The target is an anti-sigma factor antagonist from Sporolactobacillaceae.

Target sequence: MNLSIERENQRINTNRVVVSGEIDVFTAPEFKKNLLPLTELNGGALILDLNKTNYMDSTAIGVIVAALKSSVKHHCKFSVVGLTPRIERLFEITGLTELIARTQVGGGDTNE

Starting minibinder, 77 residues: SNLSGMSDKEIRKFLLEKLEENPQEFFKLLMKDDEVYEKIAELLNSKGLIKILEEVIEEHPDMDFDKIFKIVLEKLQ

The predicted pose of the binder on its target:
Amino acid sequence: MNLSIERENQRINTNRVVVSGEIDVFTAPEFKKNLLPLTELNGGALILDLNKTNYMDSTAIGVIVAALKSSVKHHCKFSVVGLTPRIERLFEITGLTELIARTQVGGGDTNE
Amino acid sequence: SNLSGMSDKEIRKFLLEKLEENPQEFFKLLMKDDEVYEKIAELLNSKGLIKILEEVIEEHPDMDFDKIFKIVLEKLQ
Repeated sequence: MNLSIERENQRINTNRVVVSGEIDVFTAPEFKKNLLPLTELNGGALILDLNKTNYMDSTAIGVIVAALKSSVKHHCKFSVVGLTPRIERLFEITGLTELIARTQVGGGDTNE
Repeated sequence: SNLSGMSDKEIRKFLLEKLEENPQEFFKLLMKDDEVYEKIAELLNSKGLIKILEEVIEEHPDMDFDKIFKIVLEKLQ
């Protein structure tokens, strides 16, 4: 199982993390170690690009949930892009798609 | 898929049993079977999944996600 992580500093306090390969119980510690510190940049933004990620399990979802919580706590914007159809399905069924939308988008919110 | 005749309670029980048996195979099933995915997504969205998920995550900040999702399914009515 291979995991490759690329970090790009795009603008002041804006980072893009591109993850290639598989995120599972074996690679999740490295994934978390590279992702979480970037959510702690107050007033910053983190873009997680999963376009080259071809597998995730519940461990990977757990890391993303932790990153989302940290981003809210530290006032860092967190977005996920490049979902493949299978990963998008996992995000939707676990509620993560909606959770990210509710915590990261301010304007245009509906009541409740 | 054999979910089309099941009540919401029967679907919830099925999901809990599968999640308890093997969490990794549970999520793999949700990802690969379109009929299963659509039926379960409909159930979970109609039962206020996101509000419950937010509450459980806040209460259990370090819990593994498969355990969080089990609690979420148990709280759905």

All structures and changes in binding described here are computed predictions, not laboratory measurements.

Trial 1 makes two mutations in the starting design, Y37F and I57F. With both in place, the binder is predicted to bind the target far worse. In the start, binder Y37 rests against target R89 and I93 and hydrogen-bonds to target E92, while binder I57 sits against target V65 and K69. The variant cannot be placed reliably on the target, so either the missing hydroxyl at 37 or the extra bulk at 57 could be responsible. The start remains the incumbent, the best design so far and the basis for the next trial.

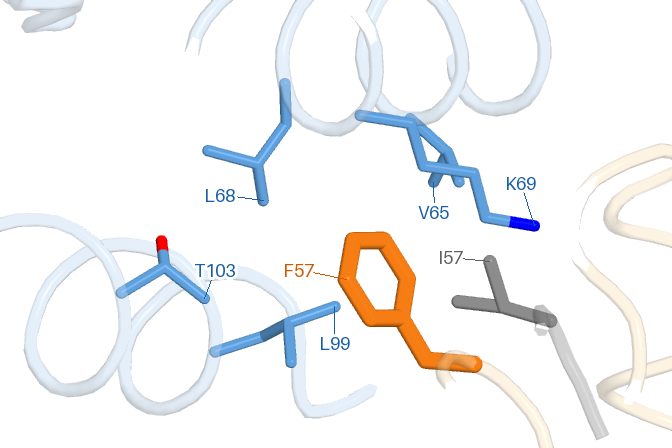
The I57F site, with the binder's old side chain in gray, its new one in orange, and target V65, L68, K69, L99 and T103 in blue. Throughout, dashed lines are the polar contacts of just the one model drawn; some don't hold up in repeat predictions, and the text doesn't count them.

Trial 2 pairs I57Y with D66G. Relative to the incumbent, the pair gives a far poorer predicted binder, with no dependable bound arrangement. Binder I57 normally meets target V65 and K69, and binder D66 only grazes target S58. Both variants with an aromatic residue at 57 fare badly, which suggests limited room there. However, neither tests that mutation alone, and glycine at 66 could also destabilize the binder's helix 5. Neither mutation is kept.

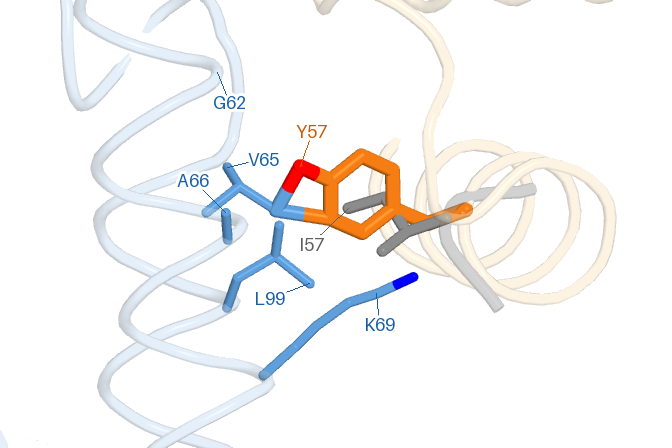
Binder mutation I57Y, shown with target G62, V65, A66, K69 and L99.

Trial 3 introduces A41R in the binder's helix 3, a mutation expected to be roughly neutral for binding. The alanine makes only glancing contact with target I93, and the arginine does the same. The longer, charged side chain seems to be accommodated without finding a partner, and the incumbent stands.

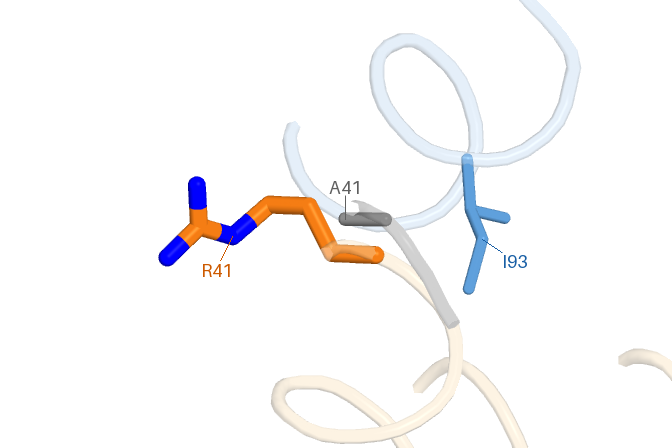
Binder mutation A41R beside target I93.

Trial 4 tests E58Y in the binder's helix 4. With the tyrosine in place, modelled binding is worse. Binder E58 just brushes target K69, and the variant's position on the target is too uncertain to read new contacts from. The glutamate may offer a loose attraction to that lysine which a neutral ring cannot, although so slight a contact does not settle the cause. The binder keeps E58.

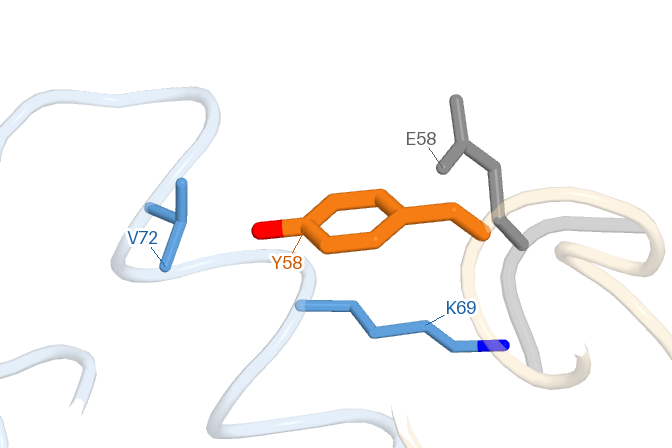
Binder mutation E58Y, shown with target K69 and V72.

Trial 5 makes L49Y, also in helix 4. The result is predicted to be about as good a binder as the incumbent. Binder L49 lies at the fringe of target I93, T94 and G95. The tyrosine reaches further, hydrogen-bonding to the backbone of I93 and T94 and lying against T94 and G95. Meanwhile, binder F69 loses its contact with target T94, so the gain and the loss may cancel. The incumbent is unchanged.

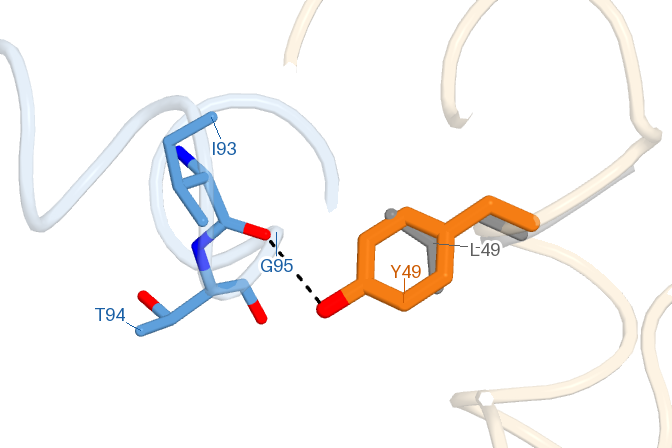
Binder mutation L49Y, shown with target I93, T94 and G95.

Trial 6 places N45K in the binder's helix 3. The mutation is computed to have little effect on binding. Neither asparagine nor lysine keeps a steady hold on the target, which fits a position outside the interface. Binder F65 picks up a contact with target S58, but with no evident benefit, and the incumbent stays.

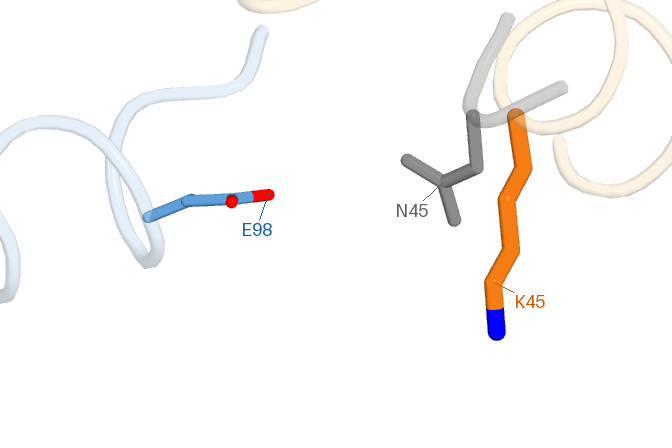
Binder mutation N45K, with target E98 drawn.

Trial 7 combines K28D and I40A. With these in place, the binder is predicted to bind the target far better. Binder K28, in helix 2, has no lasting partner on the target, whereas D28 both hydrogen-bonds to and leans on the target loop residue Y55. Binder Q24 also gains a hydrogen bond to Y55, and binder F65 now meets target S58. At binder position 40, alanine still touches target I93, as isoleucine does. The new polar contacts around Y55 are an appealing explanation, since a short carboxylate is a good hydrogen-bond acceptor, but the smaller residue at 40 might also let the helices settle differently. The credit belongs to the pair, and both mutations pass into the new incumbent.

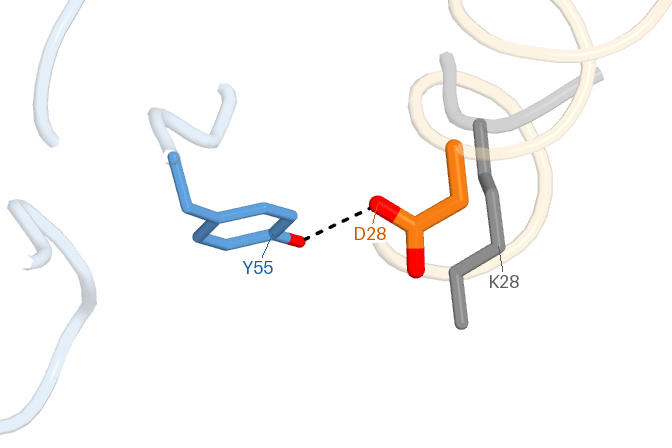
Binder mutation K28D beside target Y55.

Trial 8 puts L30E into the binder's helix 2. Relative to the incumbent, this makes a much poorer binder in the prediction, which finds no reliable way of docking it. Binder L30 is one of several side chains gathered around target I93. A glutamate there would probably have to shed water to sit against a hydrocarbon that cannot compensate its charge. The leucine is retained.

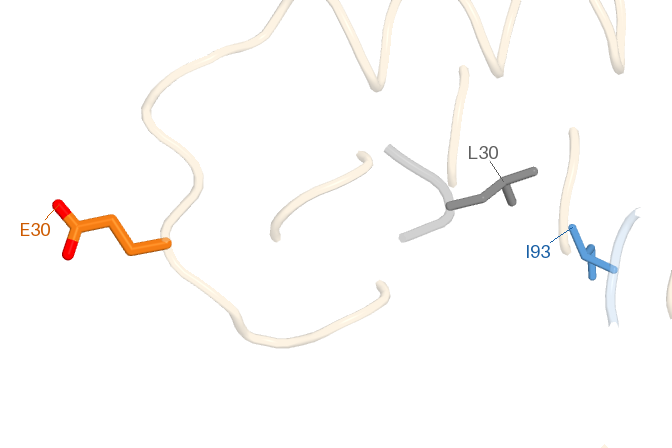
Binder mutation L30E and target I93, with the variant superimposed on the earlier design's pose.

Trial 9 joins M31Q with Y37F, and together they are expected to be detrimental to binding. Binder M31 lies against target Y55, R86 and L90 and makes a backbone hydrogen bond to target R89. Glutamine keeps these contacts except the one with Y55, and adds a hydrogen bond to the backbone of target M56. Binder F37 stays against target R89 and I93 but lacks the hydroxyl that bonds to target E92. The new hydrogen bond apparently does not make up for a more polar residue at 31, the missing hydroxyl at 37, or both. The pair is dropped.

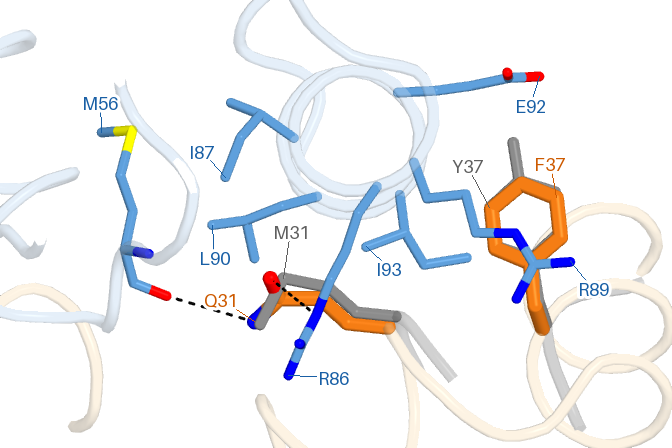
Binder mutations M31Q and Y37F, shown with target M56, R86, I87, R89, L90, E92 and I93.

Trial 10 tests I50H in the binder's helix 4. With histidine in place, the design is predicted to bind less well. In the incumbent, binder I50 contacts target E98, L99 and R102. Histidine keeps the two charged neighbors but loses L99, suggesting that a flat, polar ring fits this partly hydrophobic spot less well than a branched aliphatic chain. The binder keeps I50.

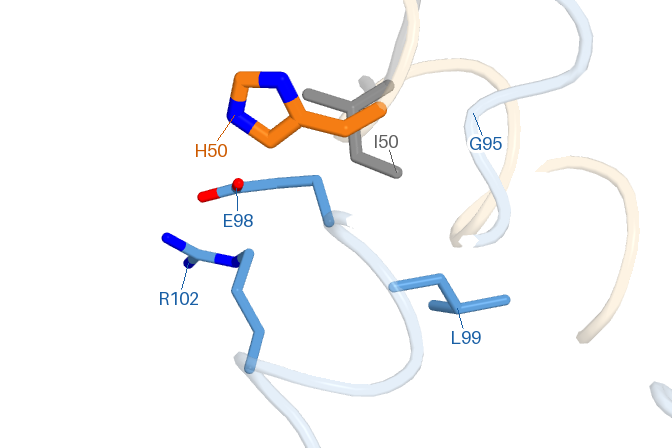
Binder mutation I50H, shown with target G95, E98, L99 and R102.

Trial 11 combines N45K and D66S. Relative to the incumbent, they make a better predicted binder. The contacts do not explain why: binder position 45 still has no steady partner, serine at 66 skims target S58 just as aspartate does, and binder Y37 even loses its hydrogen bond to target E92. Both mutations make the binder's net charge more positive, which might matter at longer range. N45K alone is neutral in trial 6, but that is a different background, so the gain cannot be firmly assigned to D66S. Both are carried forward.

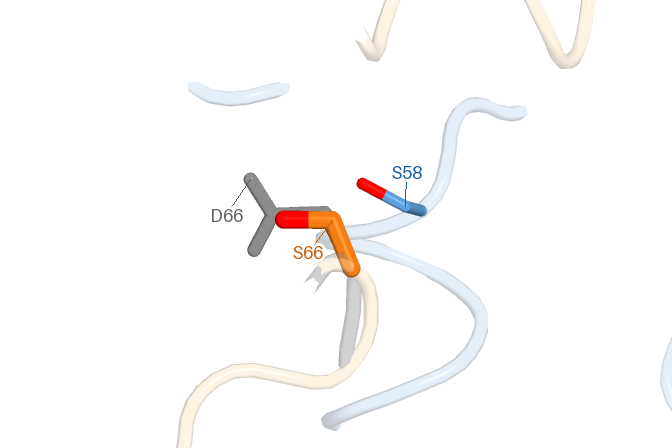
Binder mutation D66S beside target S58.

Trial 12 makes F27H and I50K. The combination is predicted to be strongly detrimental to binding, and it yields no trustworthy model of the complex. In the incumbent, binder F27 nestles among target S58, L90 and T94, and binder I50 meets target E98, L99 and R102. Each mutation puts a polar or charged group where a hydrophobic one packs, so either could account for the loss. The incumbent is retained.

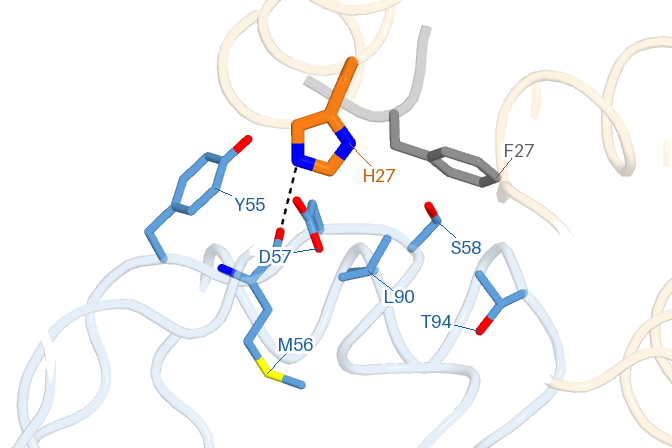
Binder mutation F27H, shown with target Y55, M56, D57, S58, L90 and T94.

Trial 13 introduces L49W. With tryptophan in place, computed binding is far worse. Binder L49 rests on target G95 in this incumbent, but W49 makes no consistent contact with the target. The effects spread: binder D28 loses its hydrogen bond to target Y55, and binder I50 parts from target L99 and R102. The broad indole may be the wrong size or shape to lie against this stretch of backbone, disturbing the fit elsewhere. The mutation is not kept.

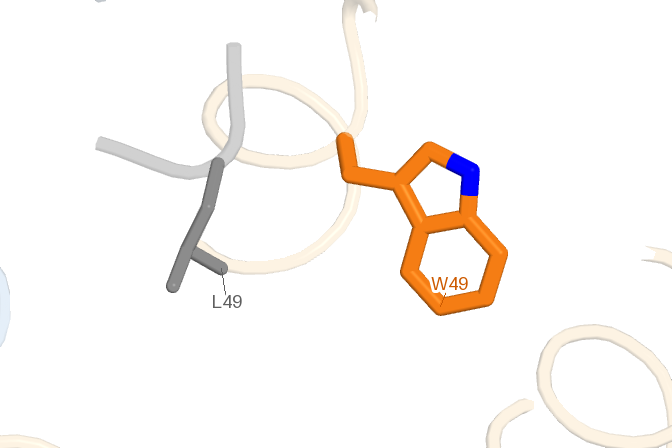
Binder mutation L49W, with the old binder superimposed on the new pose and no target residue near enough to draw.

Trial 14 tests E54L in the binder's helix 4. Compared with the incumbent, the variant is modelled as a far poorer binder. Binder E54 both touches target L99 and forms a salt bridge with target R102, and leucine preserves only the first of these. The binder also shifts on the target. Its M31 now presses on target R89 and its I57 on target I61 and T94, while its F27 leaves target S58 and T94 and its D28 loses the hydrogen bond to target Y55. The salt bridge may therefore help hold the whole binder in register. The glutamate stays.

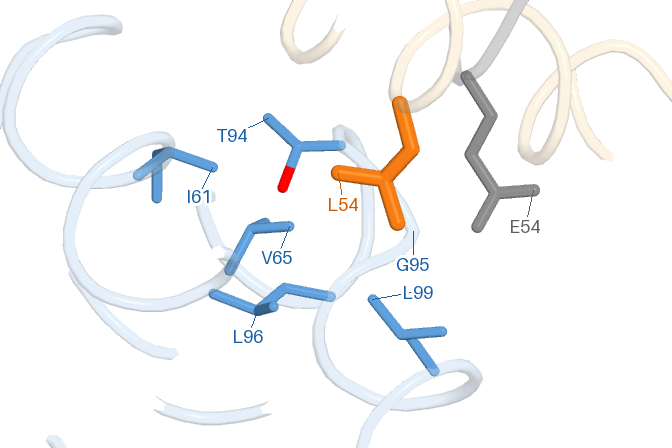
Binder mutation E54L, with the old binder superimposed on the new pose and target I61, V65, T94, G95, L96 and L99 drawn.

Trial 15 applies L49Y to the current incumbent, where it is expected to benefit binding. Leucine rests only on target G95, whereas tyrosine lies against target I93 and G95 and hydrogen-bonds to the backbone of E92, I93 and G95. Binder F69 gains contact with target I93, and binder I50 trades target L99 for G95. Tyrosine's narrower ring and terminal hydroxyl plausibly suit this exposed backbone in a way that tryptophan does not. The same mutation is neutral in trial 5, so its value seems to depend on the mutations accepted since. It joins the incumbent.

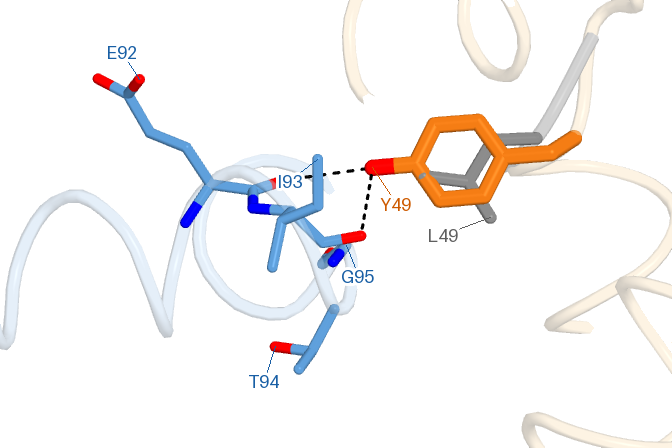
Binder mutation L49Y, shown with target E92, I93, T94 and G95.

Trial 16 places L44W in the binder's helix 3. With this mutation, the design is predicted to bind the target far worse. Binder L44 sits against target I93, while the tryptophan has no stable contact with the target. It is probably too large for the leucine's place in the cluster around I93, and it is not carried forward.

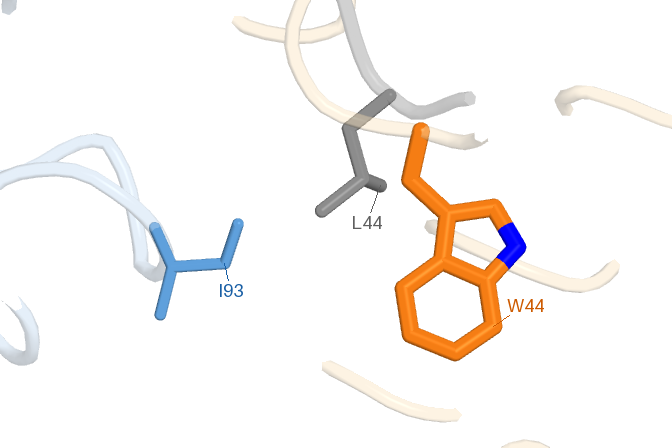
Binder mutation L44W, with target I93 drawn.

The best design overall is the incumbent from trial 15, which carries K28D, I40A, N45K, L49Y and D66S. It is predicted to bind far better than the start, and its interface is modelled with confidence.

Final sequence: SNLSGMSDKEIRKFLLEKLEENPQEFFDLLMKDDEVYEKAAELLKSKGYIKILEEVIEEHPDMDFSKIFKIVLEKLQ

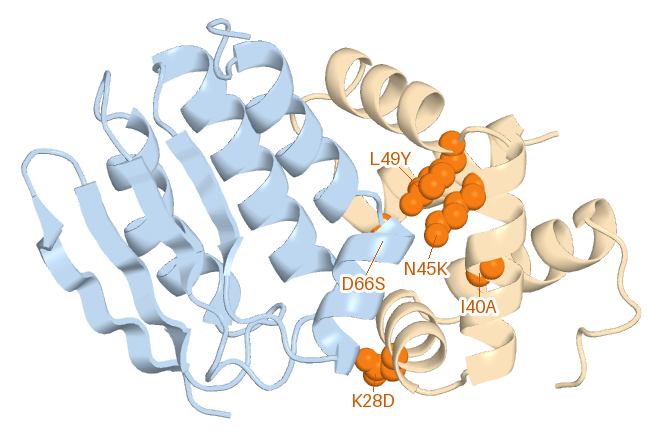
The whole final complex, with the target in pale blue, the binder in pale orange and the side chains that differ from the start as orange spheres.

Against this target, the predictions favor a hydrophobic face that closely fits target L90, I93 and T94. Binder F27, L30, M31, Y37, L44 and F69 supply it, with medium aliphatic side chains preferred over the alternatives tried at 30 and 44. Binder I57 and F65 extend the face toward target V65, and binder I50 and L53 cover the region around target G95. Polar contacts complete the favored interface: binder Q24 and D28 with target Y55, acidic residues at binder 34 and 54 opposite target R89 and R102, and a tyrosine at binder 49 for the target backbone from E92 to G95. That tyrosine helps only in the later background, and D28 with A40, like K45 with S66, is supported only as a pair.

The predictions disfavor an acidic residue at binder position 30, histidine at 50, tryptophan at 44 or 49, tyrosine at 58, and exchanging the salt bridge at 54 for a purely hydrophobic contact. Aromatic residues at 57 and polar ones at 27 or 31 are also suspect, though each is tested only alongside another mutation.